User: What is the target, and where does the binder sit?

Model: It is an atypical PilZ domain protein from Pseudomonadota, described as a cyclic di-GMP receptor. The site spans a strand edge, neighbouring loops and several helices. All structures and binding outcomes here are computed estimates, never measured.

User: The target sequence is: MVSTLSWQLNMQIKQLQVAYAPEHDRILMRINSAENQEVRVWLTRRMVRMLIPSLDEMMQKLLASDRPLNDEGRKALLEMSREVSLYSADFKSPFQDKNTTTPLGADPLLITQIELRPSGEAHNTDLVLKLVAGTGKGFEMRMAEQLQHGFADLLIKTCGQADWGLHFKSTSSIIERPETRHLN

The starting 72-residue minibinder, our first baseline, is: MVYNLGMKKKPLTSEDVIKLVEKLKEKYGGNLSDPENYEKLREDIAAFFAEYPIDNSEVFDDFVIGILEILQ

This is the structural model for those sequences.
């Protein structure tokens, strides 16, 4: 058990912010809770390069675990779930940082290790993300399906702002319009 | 960029969509070439969405296309 229970305590995650910090060439991730606690971490290009594909793979894997879908059906289902989740999500409310405490410190932790695993519960699509710094400090957060899509979307868009030369297979899943082709 | 949790409206889950697909397969399996069945399918999908915060026609149409892909 991690010695700092506050990073995991009754955290109903309220908001997740992801932003590229040019001076550090890193993504700052800030997570707050309803109890006004905030965790801050740095994600490097290397970490994000591994995290985004792993997240996508795990989401597809959970859909297959006890369902009679082929690969095409799973991809279609995931994309439909993504579109609805993102359409209904609140991306407008600003990050609330009034009266917050930082149980893992005010300085963001530089993440060097990422673990992504299923919740282990039957018929549950939740994922647990574990982030650990080189100091051994870290935290876990549980992500329901809608947060998984929101988190992935934020990471992909922020990577585009970072101009890291990363390409992910779901770059234009919204537009399936037949008239436009890039094959020219 | 900020993602906010704690919304009051019912979230759409993959399990909900799979259950919908299974019901549509039973009701319409193999008979979607009939325009009347296609229109009934769209009505059934619209009724399913009544509980969700989706009121955008493009998102609805994309969802219908996705359902048709799975039913094939």
């Amino acid at each position: 058990m991690v010695s700092t229970l506050s990073w995991q305590l009754n955290m109903q995650i309220k908001q997740l912010q992801v932003a590229y910090a040019p001076e550090h060439d890193r993504i700052l991730m800030r997570i707050n809770s309803a109890e006004n606690q905030e965790v801050r971490v740095w994600l490097t290009r290397r970490m994000v390069r591994m995290l985004i594909p792993s997240l996508d793979e795990m989401m597809q894997k959970l859909l297959a675990s006890d369902r009679p879908l082929n690969d095409e059906g799973r991809k279609a289902l995931l994309e439909m779930s993504r579109e609805v989740s993102l359409y209904s999500a609140d991306f407008k409310s600003p990050f609330q940082d009034k009266n917050t405490t930082t149980p893992l410190g005010a300085d963001p932790l530089l993440i060097t290790q990422i673990e992504l695993r299923p919740s282990g519960e039957a018929h549950n699509t939740d994922l647990v993300l574990k982030l650990v710094a080189g100091t051994g400090k870290g935290f876990e957060m549980r992500m329901a399906e809608q947060l998984q899509h929101g988190f992935a979307d934020l990471l992909i868009k922020t990577c585009g702002q970072a101009d890291w030369g990363l390409h992910f297979k779901s770059t234009s899943s919204i537009i399936e319009r037949p008239e436009t082709r890039h094959l020219n | 960029m900020v993602y906010n949790l704690g919304m009051k409206k019912k979230p759409l889950t993959s399990e909900d969509v799979i259950k919908l697909v299974e019901k549509l397969k039973e009701k319409y399996g193999g008979n979607l070439s009939d325009p009347e069945n296609y229109e009934k399918l769209r009505e059934d999908i619209a009724a399913f969405f009544a509980e969700y915060p989706i009121d955008n026609s493009e998102v609805f149409d994309d969802f219908v296309i996705g359902i048709l892909e799975i039913l094939q």

Binder V2, in the opening strand, touches target Q15, Q17 and F95. Is predicted binding improved by V2F?

Model: It appears not; little changes. The ring keeps target Q17 and F95 and trades Q15 for P94, apparently an even exchange. The baseline stays.

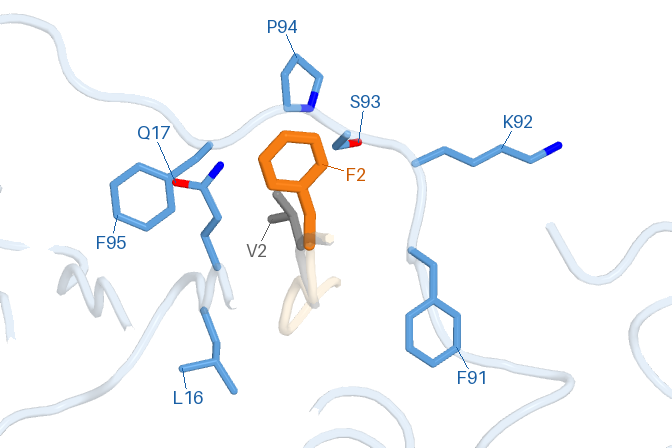
V2F near target Q17, P94 and F95, with the old side chain gray, the new one orange and target residues blue. The close-ups each come from a single predicted structure, whose polar contacts are dashed; the text goes by what most predictions agree on, which may be fewer bonds.

User: Binder G6 has no lasting contact, and E69 grazes target A76. Does G6R+E69I help or hurt predicted binding?

Model: It helps greatly and becomes the baseline. Binder I69 rests against target E72 and A76, while R6 finds no stable partner. Swapping an acid near E72 for a hydrophobic group plausibly helps, though neither replacement is tested alone.

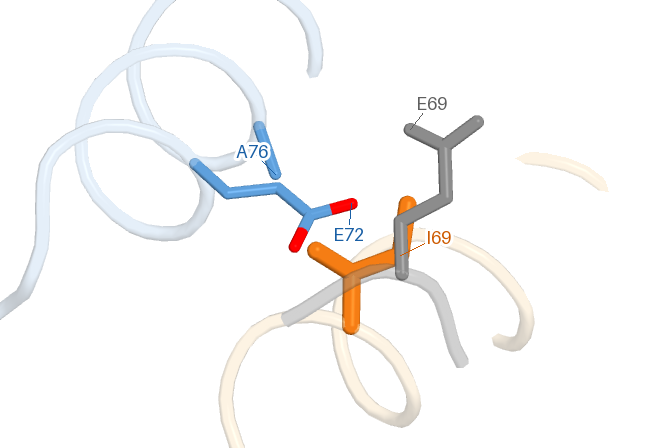
E69I beside target E72 and A76.

User: Binder I18 touches target R67 and L77, F63 touches M80, and I69 touches E72 and A76. Say whether I18P+F63M+I69Q raises predicted binding.

Model: It doesn't; it lowers it sharply, and the mutant cannot be placed reliably. Proline may disrupt the binder's first helix while the other replacements weaken hydrophobic contact.

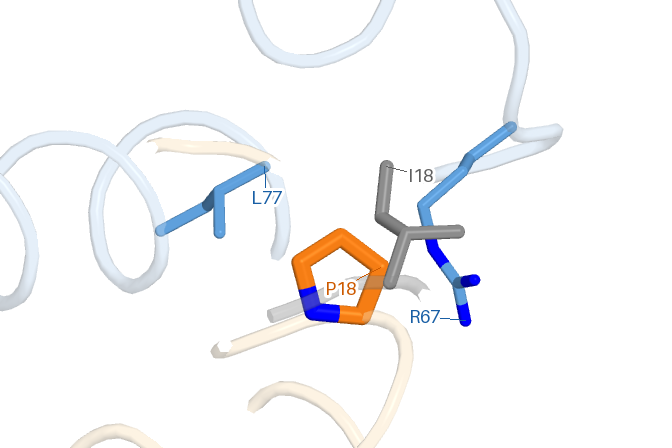
I18P with target R67 and L77.

User: Binder Y3 pairs backbones with target L16 and nestles among A89, F91, L147, G150 and L154. Binder L5 pairs with target K14, and V17 touches L77. True or false: Y3W+L5F+V17W is predicted to bind less tightly than the baseline.

Model: True. The strand slides: binder W3 now pairs with target V18, and F5 takes over tyrosine's pocket. Binder W17 reaches target L77, M80, S81 and V84. The added bulk seems to favor a poorer alignment.

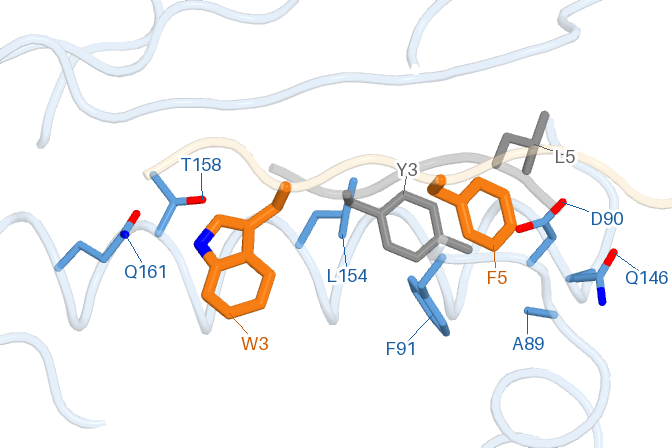
Y3W+L5F near target F91, L154 and Q161, with the old binder laid onto the new pose.

User: Binder L5 lies along target K14, and F63 against M80. What is the expected affinity change for L5K+F63Y?

Model: A decrease. Binder K5 keeps the backbone pairing and Y63 adds target V84, but Y3 loses its hydrogen bond to target Q146 and its contact with L154. More polar groups may suit these largely hydrophobic surroundings poorly.

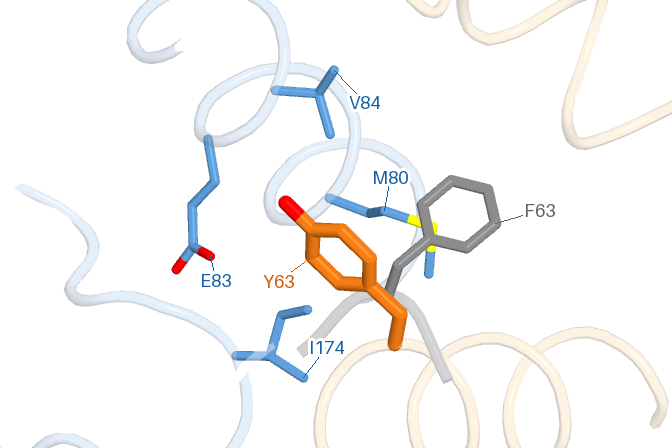
F63Y near target M80, E83 and V84.

User: Binder Y3 fills the pocket at target F91, R6 has no regular partner, and I67 touches target M80. Is predicted binding improved by Y3L+R6W+I67W?

Model: It appears not; binding worsens greatly and the pose moves. Binder L3 loses target A89, L154 and the Q146 hydrogen bond. Binder W6 gains target K14, and W67 adds A76 and L77, but these may not repay an underfilled pocket.

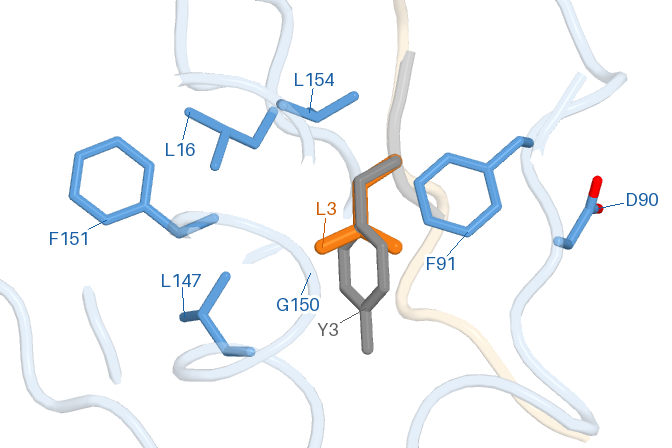
Y3L among target F91, L147, G150 and L154.

User: Binder D62 sits by the like-charged target E83, F63 touches M80, and I70 touches G73 and L77. Does D62H+F63Y+I70V help or hurt predicted binding?

Model: It hurts badly, although binder H62 hydrogen-bonds to target E83, Y63 adds V84 and V70 keeps its partners. The contacts hardly explain so large a drop. F63Y recurs from another weakened mutant, making it a suspect.

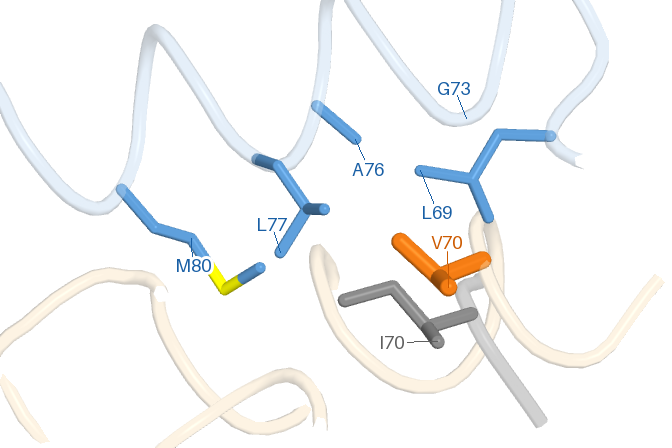
I70V near target G73, L77 and M80.

User: Binder I18 touches target R67 and L77. Say whether I18L raises predicted binding.

Model: It does, and becomes the baseline. Leucine keeps both partners and also reaches target L69. Branching farther from the backbone probably fits this patch better, and leucine also favors helices.

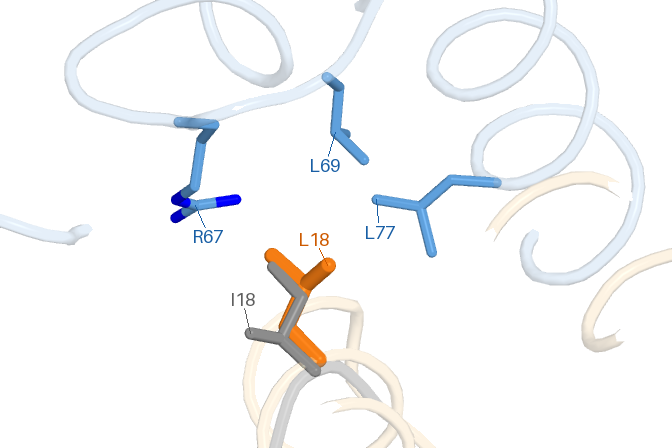
I18L with target R67, L69 and L77.

User: Binder V17 touches target L77, N56 touches Y87, and Y38 has no consistent contact. True or false: V17S+Y38L+N56Q is predicted to bind less tightly than the baseline.

Model: True. Binder S17 only skims target L77 and M80, Q56 leaves Y87, and L38 stays off the interface. Lost packing is the likely cost, though an effect on the fold is possible.

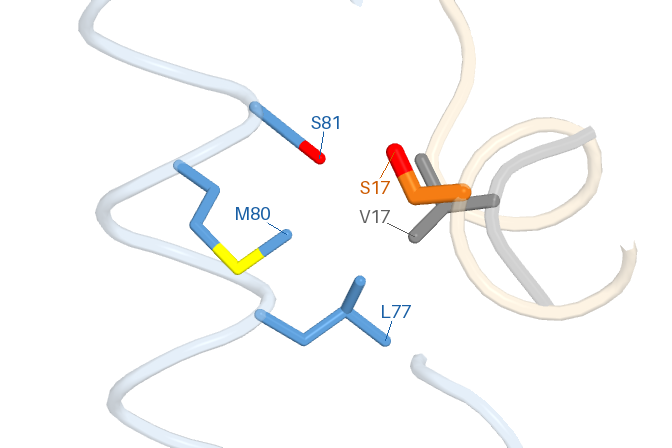
V17S near target L77, M80 and S81.

User: In this baseline's model, binder R6 forms a salt bridge with target D90, N56 touches Y87, and M7 has no firm contact. What is the expected affinity change for R6K+M7T+N56W?

Model: A large decrease. Binder K6 merely brushes target D90, T7 stays unengaged, and W56 touches V84 and Y87. Binder V59 and D62 lose their packing with target E83. The lost bridge or crowding by tryptophan could be responsible.

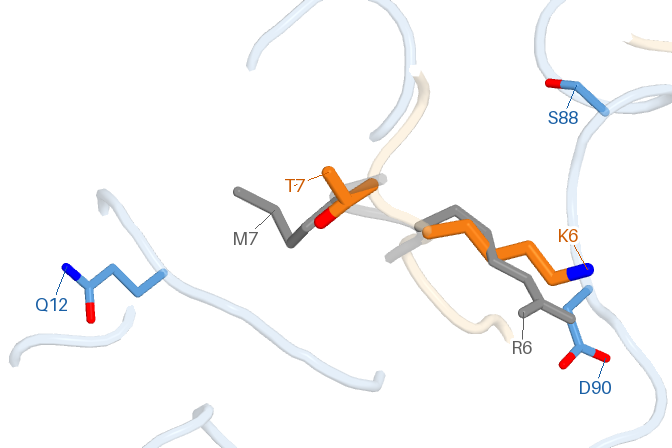
R6K+M7T near target Q12, S88 and D90.

User: Binder V59 touches target E83 and Y87, while G66 grazes A76 and M80. Is predicted binding improved by V59I+G66R?

Model: It appears not; binding worsens. Binder R66 forms salt bridges with target E79 and E83, but I59 hardly reaches Y87, and binder I54 and N56 lose it. Arginine may wedge the helices apart where glycine lets them approach.

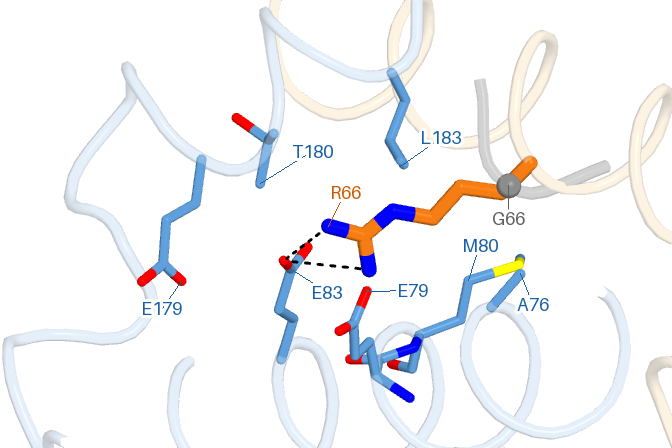
G66R near target E79, M80 and E83.

User: Binder P53 skims target Y87, V59 touches E83 and Y87, and D62 faces E83. Does P53G+V59I+D62R help or hurt predicted binding?

Model: It helps, giving a new baseline. Binder R62 forms a salt bridge with target E83, I59 rests on Y87, and G53 remains peripheral. Turning repulsion into attraction is a plausible reason, though not isolated. V59I evidently can be accommodated, which casts suspicion back on G66R.

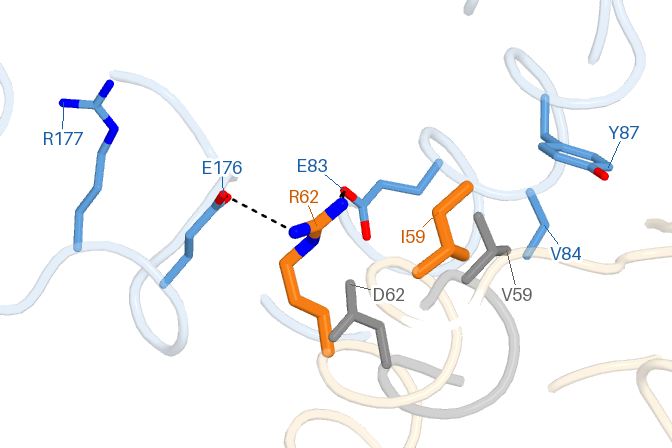
V59I+D62R near target E83, V84 and Y87.

User: Binder V2 touches target Q17 and F95, and L18 touches R67 and L77. Say whether V2F+L18F raises predicted binding.

Model: It doesn't; binding is flat, so the baseline stays. The strand slips, with binder Y3 replacing M1 opposite target V18. Binder F2 meets target Q17 and A19, and F18 keeps only R67. Gains and losses seem to cancel.

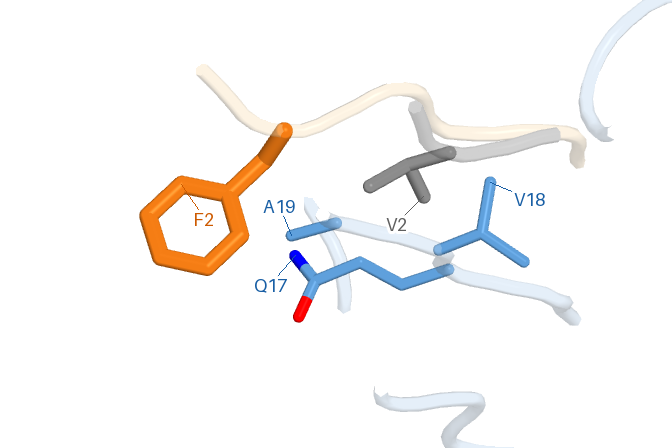
V2F near target Q17, V18 and A19, with the old binder laid onto the new pose.

User: Binder N4 hydrogen-bonds to target Q15, D90 and S93, L18 touches R67 and L77, and D55's backbone bonds to Y87. True or false: N4V+L18F+D55E is predicted to bind less tightly than the baseline.

Model: False; binding is roughly equal, and nothing is carried forward. Binder V4 gives up those bonds for contact with target Q17 and F95 as the strand slips again. Binder F18 touches target R67, L69 and L77. E55 keeps the backbone bond, which needs no particular side chain.

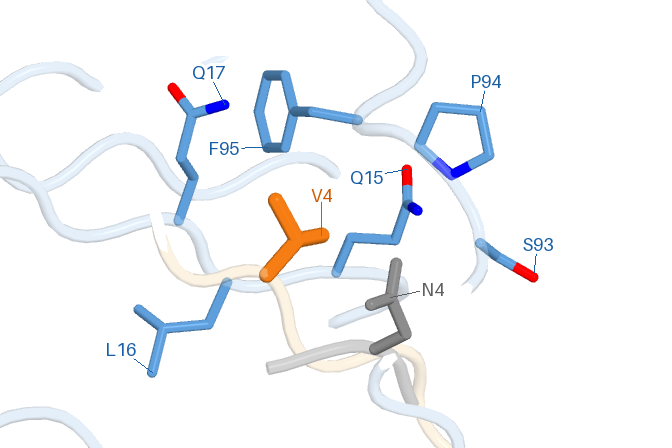
N4V near target Q15, Q17 and F95, with the old binder laid onto the new pose.

User: Binder E22 has no persistent target contact. What is the expected affinity change for E22Q?

Model: None to speak of, probably because glutamine also stays off the interface. The bridge from binder R6 to target D90 reappears without evident benefit. The baseline stands.

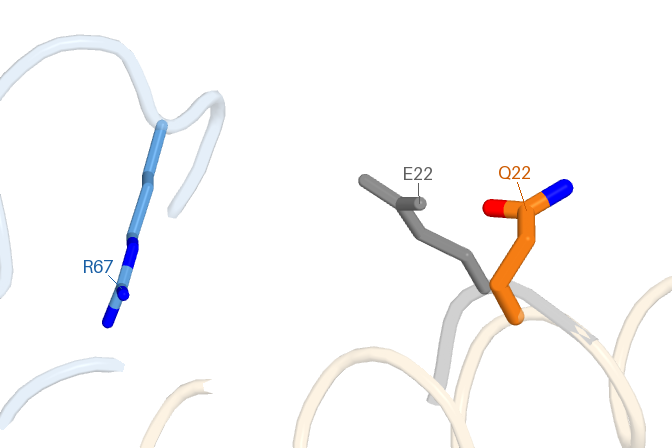
E22Q with target R67.

User: Binder M1 pairs with target V18 and touches L154, K157 and T158. Binder V17 touches target L77, and I54 touches V84 and Y87. Is predicted binding improved by M1G+V17I+I54L?

Model: It appears so, and this becomes the baseline. Binder G1 keeps only the backbone pairing, I17 adds target M80, and L54 keeps both partners. Fuller packing at position 17 may help, but the replacements cannot be credited separately.

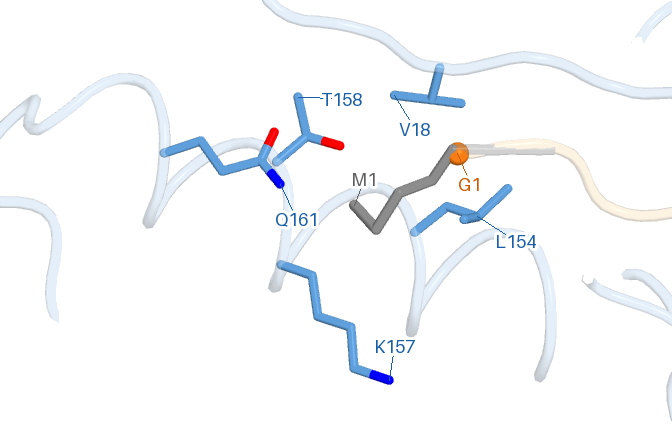
M1G near target V18, L154, K157 and T158.

User: Which design is best overall, and what does this target want?

Model: That last mutant, predicted to bind far better than the start, with a confidently modelled interface. It carries M1G+G6R+V17I+I18L+P53G+I54L+V59I+D62R+E69I.

Its sequence is: GVYNLRMKKKPLTSEDILKLVEKLKEKYGGNLSDPENYEKLREDIAAFFAEYGLDNSEIFDRFVIGILIILQ

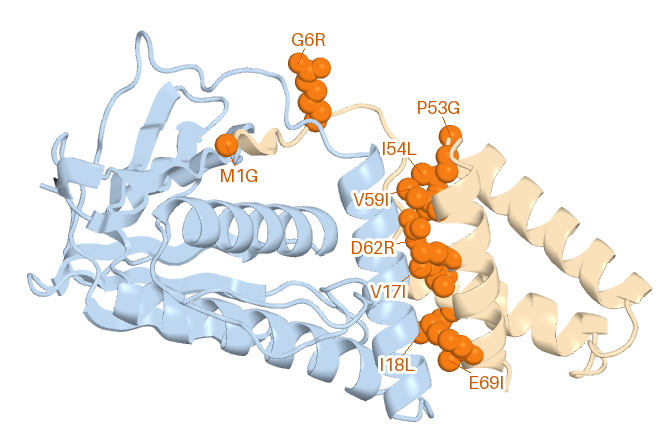
The final complex, target pale blue and binder pale orange, with side chains that differ from the start as orange spheres.

Model: The predictions favor a binder strand paired with target K14, L16 and V18, with tyrosine at binder position 3 filling the F91 pocket. Position 1 needs no side chain, and position 2 tolerates valine or phenylalanine.

Against the target's helices, they favor medium hydrophobic side chains: binder I17 and L18 at target L77, L54 and I59 at Y87, and I67, I69 and I70 along the stretch from E72 to M80. Binder F63 covers target M80 and V84, while R62 complements E83 and R6 sometimes reaches D90. Only L18 has its predicted gain isolated.

They disfavor mutants with proline in the first helix, more polar residues at 5, 17 or 63, or added bulk at 56 or 66, although these all come from combined replacements. Extra contacts are best avoided when they cost the existing fit.